The target is a bacterial YbjN domain-containing protein. Its site is a stretch of β-strands and adjoining loops, where nonpolar side chains lie among charged ones. The binder is a nanobody (VHH) with three variable loops, CDR1, CDR2 and CDR3.

Target sequence: MVNREDVVNFLHRMDLEFEEVAEGMWTAYPDEQDGGAPLVINHAPPLLVFRLKVLDVPQDQQKCSDLYRALLRANATELVHAAYGLEEDDVILTESLELENLDFNEFQATVDSFQMALATHLDSLAGYRDC

Starting nanobody sequence: QVQLQESGGGLVQAGGSLRLSCAASERLSNIFAIGWYRQAPGKEREFVATILRYGGIYYADSVKGRFTISRDNAKNTVYLQMNSLKPEDTAVYYCAALVFRGGQGYMYWGQGTQVTVSS

Predicted complex (target, then binder):
């Protein structure tokens, strides 16, 4: 089973800027800018959990309805891995990997999927932010 | 802050059964993953079983087919039914919950309950 030191080694091999902010929890910045939202990674056996906040859920109910439709369509037709979801007042992108069979290629593919999703969707989703 | 309280540990003969309970101070729907870990004397803590907010269930290979994790959302309680117990199941069993708050993940632990399986 992949341990915490293995995850640190994977992060180094990705050449990502990262920080262990608590035992078994890291932040990394996949969009290459310091001000961007962090990718949060938790080592919580049997899982390695990836989460990234994309935007706040808007307060306007019509914007919420349109946003949710767009997110569901993206999940069904555009994402290879990971999925959009809601967590409290946040739109998030999330993926969970089993530690038992995890290797670097799977770790890298997951991080790449988050980067690709941001690159593909961020501008189209920006219109749903509150004024 | 999530508080977790385990109960149901004790001494049991090999081949016997126990049911552990973990009462959470927060709705289970607000907890991403909640489950059981165990630590035998002189060993590192190891994963036993977990249940995800949306129903996914995982077991360690050493307990598959013998242990069953379940939950009661109305009582904010998670259970571990342990059947066909073996002496090697002897350990302190901890309930643990992964909660995401403010964009970060936090792991909360209970105090543990002793399970002793005599041969």
């Amino acid at each position: 089973m992949v341990n915490r030191e293995d995850v640190v080694n994977f992060l180094h091999r990705m050449d990502l800027e990262f920080e262990e902010v608590a035992e078994g929890m890291w932040t990394a910045y996949p969009d290459e800018q310091d001000g961007g939202a962090p990718l949060v990674i938790n080592h919580a056996p049997p899982l390695l959990v990836f989460r990234l906040k994309v935007l706040d859920v808007p307060q306007d109910q019509q914007k919420c309805s349109d946003l949710y439709r767009a997110l569901l369509r993206a999940n069904a037709t555009e994402l290879v891995h990971a999925a959009y979801g809601l967590e409290e007042d946040d739109v998030i992108l999330t993926e969970s990997l089993e530690l038992e069979n995890l290797d670097f290629n799977e770790f890298q593919a997951t991080v790449d999927s988050f980067q690709m999703a941001l690159a593909t969707h961020l501008d189209s989703l920006a219109g749903y932010r509150d004024c | 802050q999530v508080q977790l309280q385990e109960s149901g540990g004790g001494l049991v003969q090999a081949g016997g059964s126990l049911r552990l309970s973990c009462a959470a101070s927060e709705r289970l729907s607000n907890i991403f993953a909640i489950g059981w870990y165990r630590q035998a004397p002189g060993k590192e803590r190891e994963f036993v079983a977990t249940i995800l907010r949306y129903g996914g269930i995982y077991y360690a290979d050493s307990v598959k087919g013998r242990f069953t994790i379940s939950r009661d959302n109305a009582k904010n309680t998670v259970y571990l039914q342990m059947n066909s117990l073996k002496p090697e199941d002897t350990a302190v069993y901890y309930c643990a919950a992964l909660v995401f708050r403010g964009g970060q993940g936090y792991m909360y632990w209970g105090q543990g309950t002793q399970v002793t399986v005599s041969s």

The target's strands present the nonpolar M25, V40, A44, L47 and V49, along with the polar N42, the basic R51 and K53, and the acidic E87 and E98. Its loops add P38, P45, P46, E23 and E88. Every complex described here is a computed model, and every outcome is a prediction rather than a measurement. Each variant is made from, and compared with, the best design so far, called the working design. At first this is the starting nanobody, which cannot be placed reliably on the target.

The first variant changes F to L at position 100, in CDR3, where the contacts of the original ring are uncertain. It is a poorer predicted binder and is set aside. Its own placement is also unreliable, so contacts cannot explain the difference.

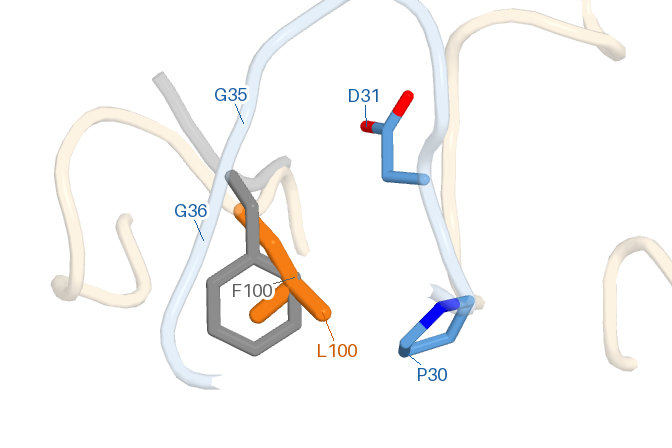
F to L at position 100, with the old binder laid onto the new pose, the old side chain gray, the new one orange, and target residues P30, D31, G35 and G36 blue. In every panel, a dashed line is a polar contact in that particular model; the discussion ignores those that don't recur across predictions.

Changing F to H at position 100 replaces the same ring, its partners still undefined, with a smaller, more polar one. This is predicted to impair binding, and F stays. Neither model settles on a binding mode from which a reason could be read.

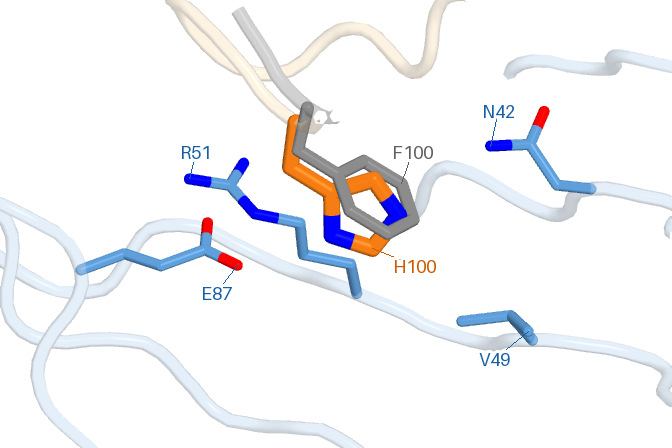
F to H at position 100, with target residues N42, V49, R51 and E87.

Further along CDR3, G to Y at position 103 puts an aromatic ring where there is no side chain and no assignable contact. The substitution is predicted to stabilize the complex, and this variant becomes the working design. The nanobody now takes a defined position, with Y103 lying against the target's P38, V40 and K53. The ring probably anchors the loop by covering nonpolar surface, which can include the hydrocarbon stem of a lysine.

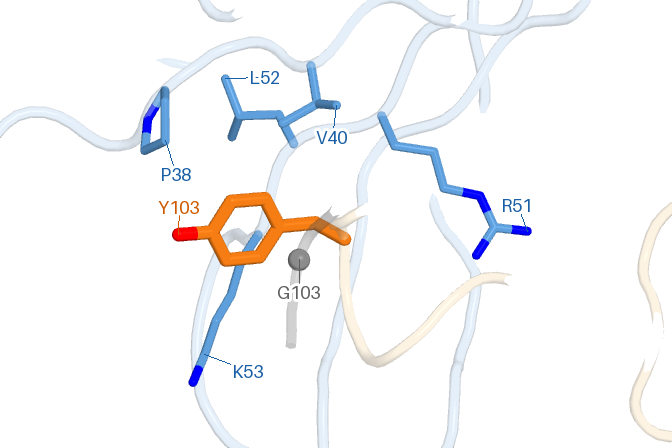
G to Y at position 103, with target residues P38, V40, R51, L52 and K53.

In CDR1, F to N at position 32 exchanges a ring resting on the target's V49 for a small amide. The variant is a much poorer predicted binder and is dropped. It no longer has a dependable placement, plausibly because asparagine is too short and polar to cover the valine.

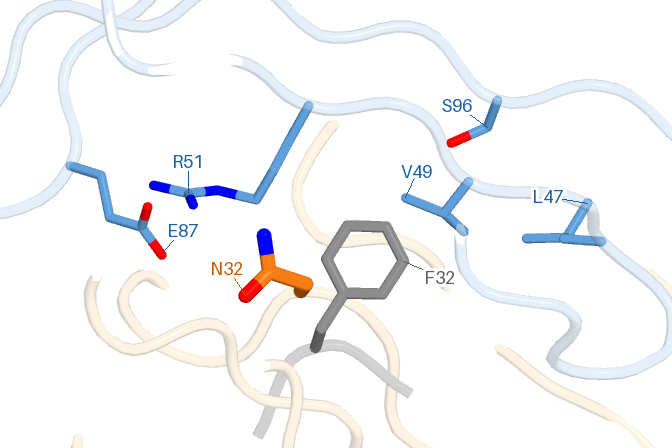
F to N at position 32, with target residues L47, V49, R51, E87 and S96.

G to A at position 105 adds a methyl group to a CDR3 residue that only grazes the target's M25 and N42. This is predicted to destabilize the complex greatly, so glycine is retained. The variant's contacts are uncertain. There may be no room for the methyl, or the loop may need a backbone conformation that only glycine adopts easily.

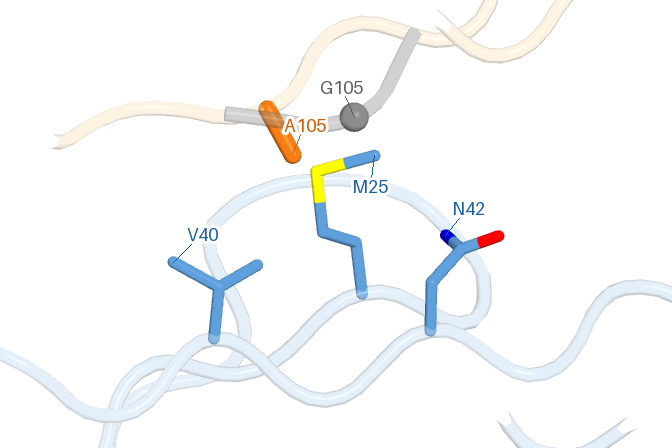
G to A at position 105, with target residues M25, V40 and N42.

The substitution of F to L at position 100 returns, now in a design that carries Y103 and whose F100 lies against the target's V49 and R51. It is predicted to impair binding severely and is not kept. The model loses its defined arrangement. Since leucine is also hydrophobic, the result suggests that the size or flatness of the ring matters.

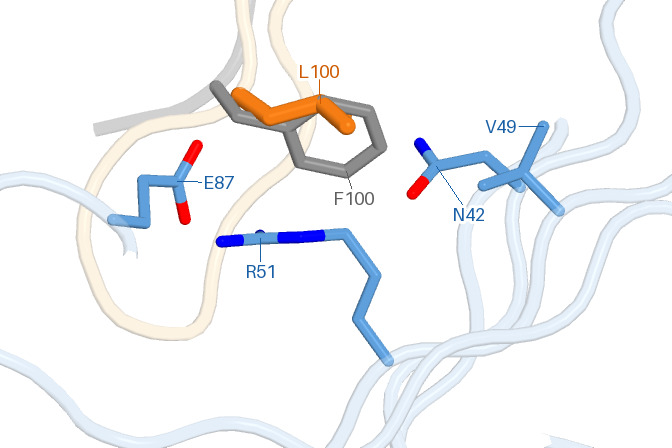
F to L at position 100 in the Y103 background, with target residues N42, V49, R51 and E87.

F to W at position 100 enlarges the ring that meets the target's V49 and R51. This variant is a far poorer predicted binder, and the working design stands. No trustworthy contacts emerge for the tryptophan. Aromatic character alone seems insufficient, perhaps because the indole is too bulky for the space.

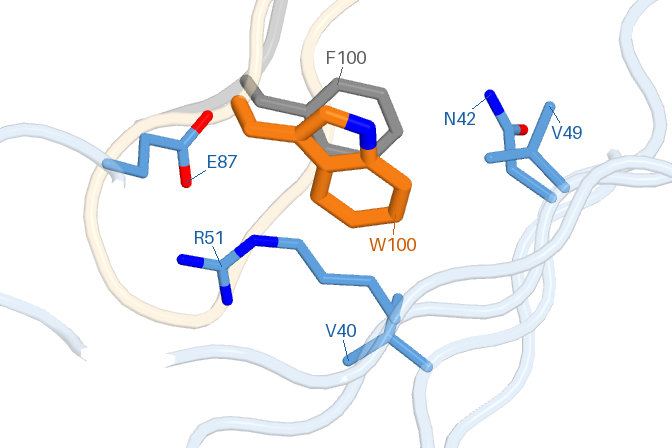
F to W at position 100, with target residues V40, N42, V49, R51 and E87.

In CDR2, Y to V at position 58 shortens a side chain that spans the target's P46, L47 and E98. The substitution is predicted to destabilize the complex and is left behind. The nanobody's position becomes uncertain. Aromatic rings often stack well on proline, and a short, branched valine probably cannot reach across the same surface.

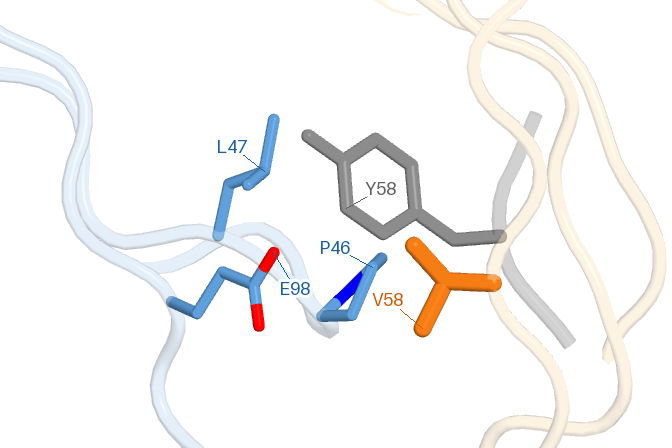
Y to V at position 58, with target residues P46, L47 and E98.

F to P at position 100 trades the phenyl group lying on the target's V49 and R51 for a side chain that closes onto the backbone. This is predicted to impair binding greatly, and F remains. The variant has no reliable orientation on the target. Proline gives up the reach of phenylalanine and may also bend CDR3 out of shape.

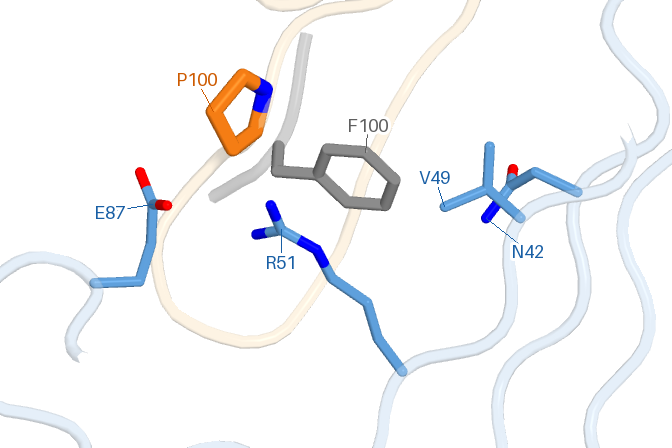
F to P at position 100, with the variant laid onto the earlier design's pose beside target residues N42, V49, R51 and E87.

Y to D at position 103 puts a small acid in place of the ring covering the target's P38, V40 and K53. The variant is a poorer predicted binder, so tyrosine is kept. Aspartate only brushes those same residues and shows no salt bridge to the lysine. Covering this patch appears to be worth more than bringing an opposite charge near it.

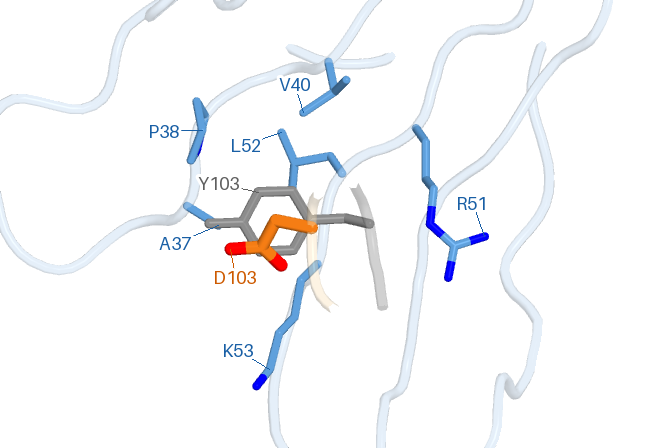
Y to D at position 103, with target residues including P38, V40 and K53.

F to E at position 100 introduces a negative charge where the ring contacts the target's V49 and positively charged R51. It is predicted to destabilize the complex strongly and is discarded. The model is too uncertain to show an ion pair. Any attraction to the arginine is probably outweighed by lost packing and by the cost of taking a carboxylate out of water beside a valine.

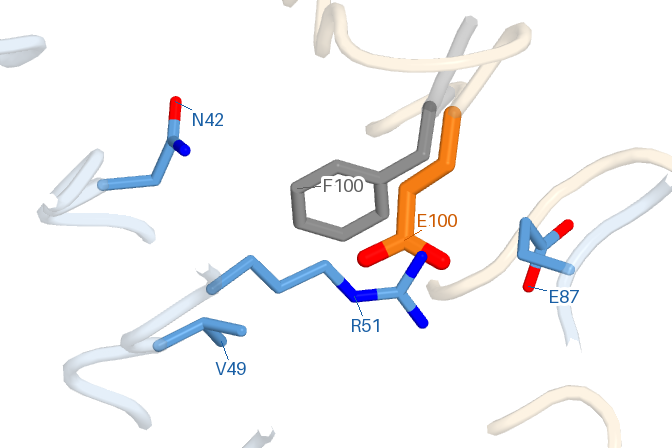
F to E at position 100, with the variant laid onto the earlier design's pose beside target residues N42, V49, R51 and E87.

F to K at position 100 gives the same neighbor of the target's V49 and R51 a long, flexible chain with a positive tip. The result is a much poorer predicted binder, and F stays. Its contacts cannot be assigned. Repulsion from the arginine may contribute, but since acidic and neutral replacements also fare badly, the simpler inference is that the fit of the phenyl ring has been lost.

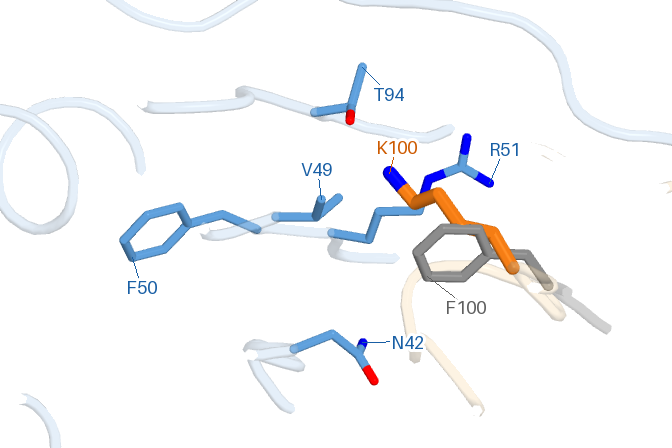
F to K at position 100, with the variant laid onto the earlier design's pose beside target residues N42, V49, F50, R51 and T94.

Y to W at position 103 broadens the ring that sits on the target's P38, V40 and K53. This is predicted to impair binding and is not carried forward. Tryptophan still meets the target's V40 and K53, but touches L52 in place of P38. The larger ring apparently sits differently, and tyrosine seems the closer match to the shape of the patch.

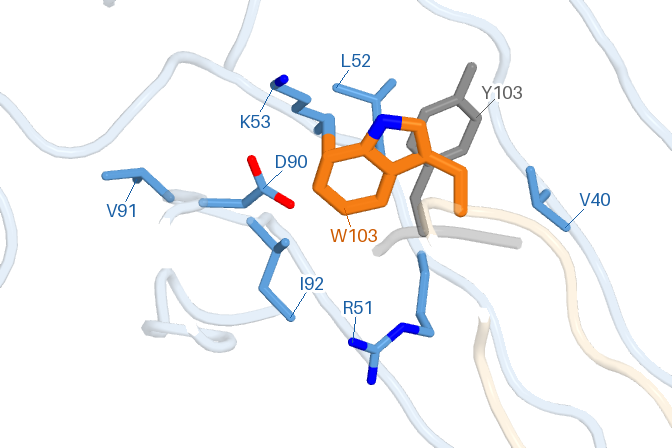
Y to W at position 103, with target residues including V40, L52 and K53.

Back in CDR1, A to L at position 33 extends a residue that has no consistent contact with the target. The variant is a far better predicted binder and becomes the working design, carrying both L33 and Y103. The leucine reaches the target's L47, which the nanobody's Y58 also touches in the preceding design. It likely fills a gap left by alanine and buries more hydrophobic surface.

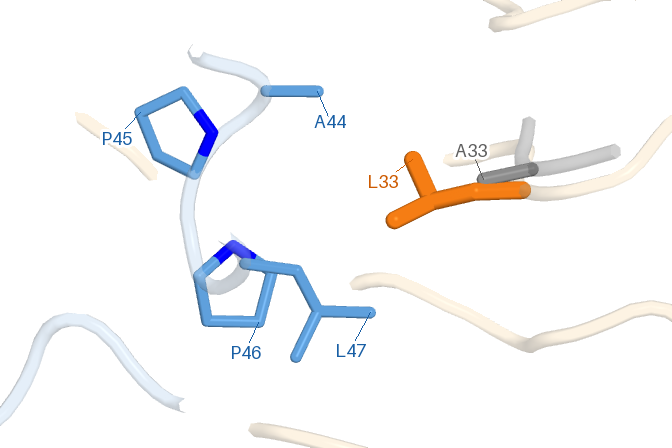
A to L at position 33, with target residues A44, P45, P46 and L47.

G to K at position 56 adds a basic side chain to CDR2, where the glycine makes no lasting contact with the target. The substitution is predicted to improve binding, and K56 joins L33 and Y103 in the working design. The lysine forms a salt bridge with the target's E98. Its length probably lets it reach this charge without disturbing the nonpolar packing nearby.

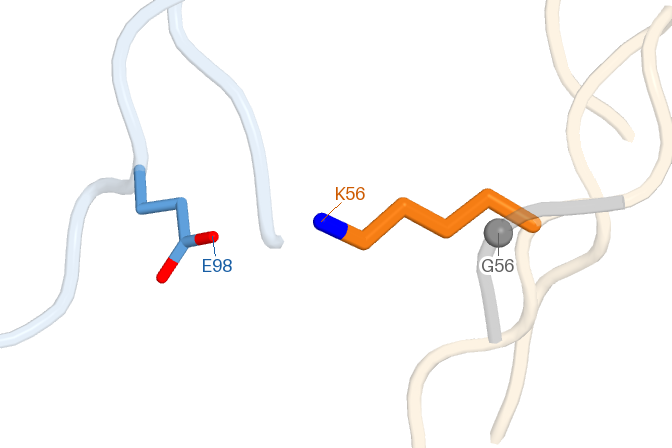
G to K at position 56, with target residue E98.

G to Y at position 102 places a ring on a CDR3 residue whose backbone makes hydrogen bonds with the target's R51 and E88. This is predicted to destabilize the complex, and glycine is kept. The tyrosine finds no steady partner, and the hydrogen bonds disappear. The nanobody's Y103 also leaves the target's V40, while its L98 shifts from the target's A44 to V49. Glycine seems to permit a close backbone approach that helps position the rest of the loop.

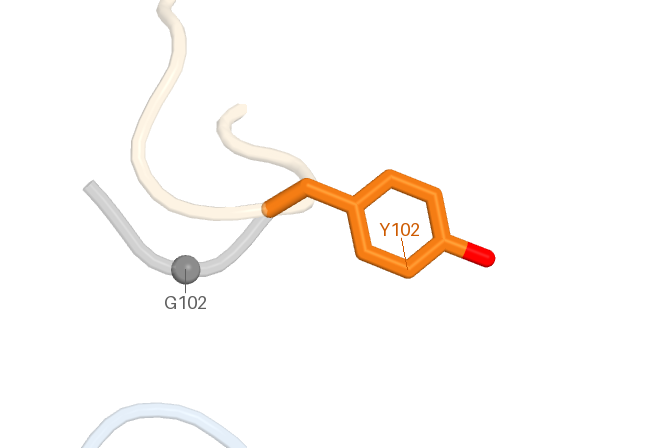
G to Y at position 102, with the old binder laid onto the new pose and no target residue near enough to be drawn.

Q to S at position 104 shortens a CDR3 side chain that lightly touches the target's M25 and V40. Predicted binding is essentially unchanged, and the working design keeps Q. Serine skims only V40. Elsewhere, the nanobody's L98 moves from the target's A44 to V49, its Y103 gains the target's A37, and its L33 loses the target's L47. The nanobody's R53 also ceases to lie close to the target's like-charged R51. These gains and losses may offset one another.

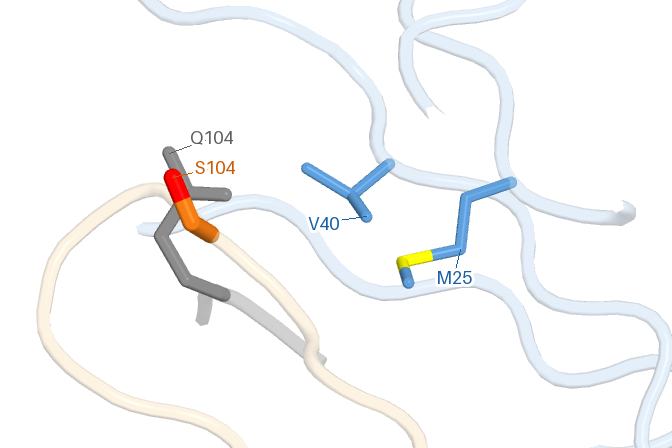
Q to S at position 104, with target residues M25 and V40.

L to F at position 33 puts an aromatic ring in place of the branched chain resting on the target's L47. It is predicted to impair binding greatly, so leucine stays. Phenylalanine touches both A44 and L47 of the target, and the nanobody's Q104 settles against the target's M25. However, CDR3 loses the packing of L98 on the target's N42, the backbone hydrogen bond from G102 to the target's E88, and the contact of Y103 with the target's V40. The bulkier ring probably gains its local contact by displacing the neighboring loop.

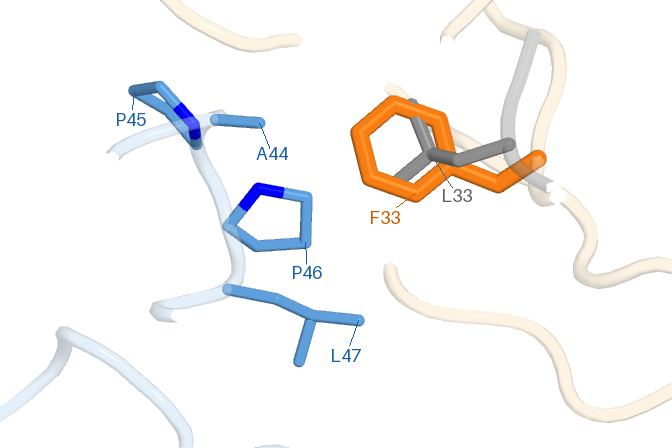
L to F at position 33, with target residues A44, P45, P46 and L47.

The best design of the series carries three substitutions: A to L at position 33, G to K at position 56, and G to Y at position 103. It is a far better predicted binder than the starting nanobody, and its interface is modeled with confidence.

Final nanobody sequence: QVQLQESGGGLVQAGGSLRLSCAASERLSNIFLIGWYRQAPGKEREFVATILRYGKIYYADSVKGRFTISRDNAKNTVYLQMNSLKPEDTAVYYCAALVFRGYQGYMYWGQGTQVTVSS

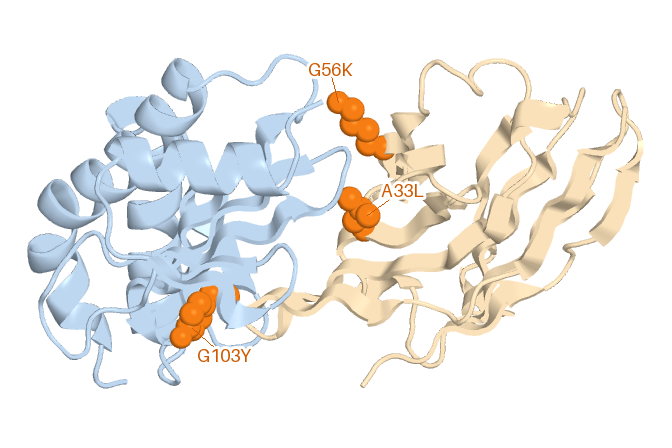
The whole final complex, with the target pale blue, the nanobody pale orange, and the side chains that differ from the start shown as orange spheres.

Against this target, the predictions favor closely fitted nonpolar side chains across the strands. The nanobody's F32 and F100 cover the target's V49, with F100 also reaching R51 and E87, and every replacement tried for either ring is unfavorable. Tyrosine is preferred at position 103, over the target's V40 and K53. Around the target's L47, the models favor a medium-sized aliphatic residue at position 33 and an aromatic one at position 58, where tyrosine also meets the target's P46 and E98. Polar support comes from a lysine at position 56, paired with that same E98, and from the backbone of G102, bonded to the target's R51 and E88.

Other modeled contacts involve positions that are never varied, so their importance is untested. The nanobody's Y37, F47 and T50 surround the target's P45 and P46, with Y37 hydrogen bonding to the backbone of P45. Its L52 meets the target's L47, while its L98 and M107 cover the region of the target's N42 and A44. Its R45 and R53 form salt bridges with the target's E23 and E87, respectively, although R53 also lies near the target's positive R51.

The predictions argue against replacing the interface rings with small or charged residues, even beside an opposite charge, and against adding side chains at G102 or G105. They also disfavor excess bulk, whether tryptophan at positions 100 and 103 or phenylalanine at position 33. What they favor is a side chain just large enough to reach uncovered surface or an available charge while leaving CDR3 in place.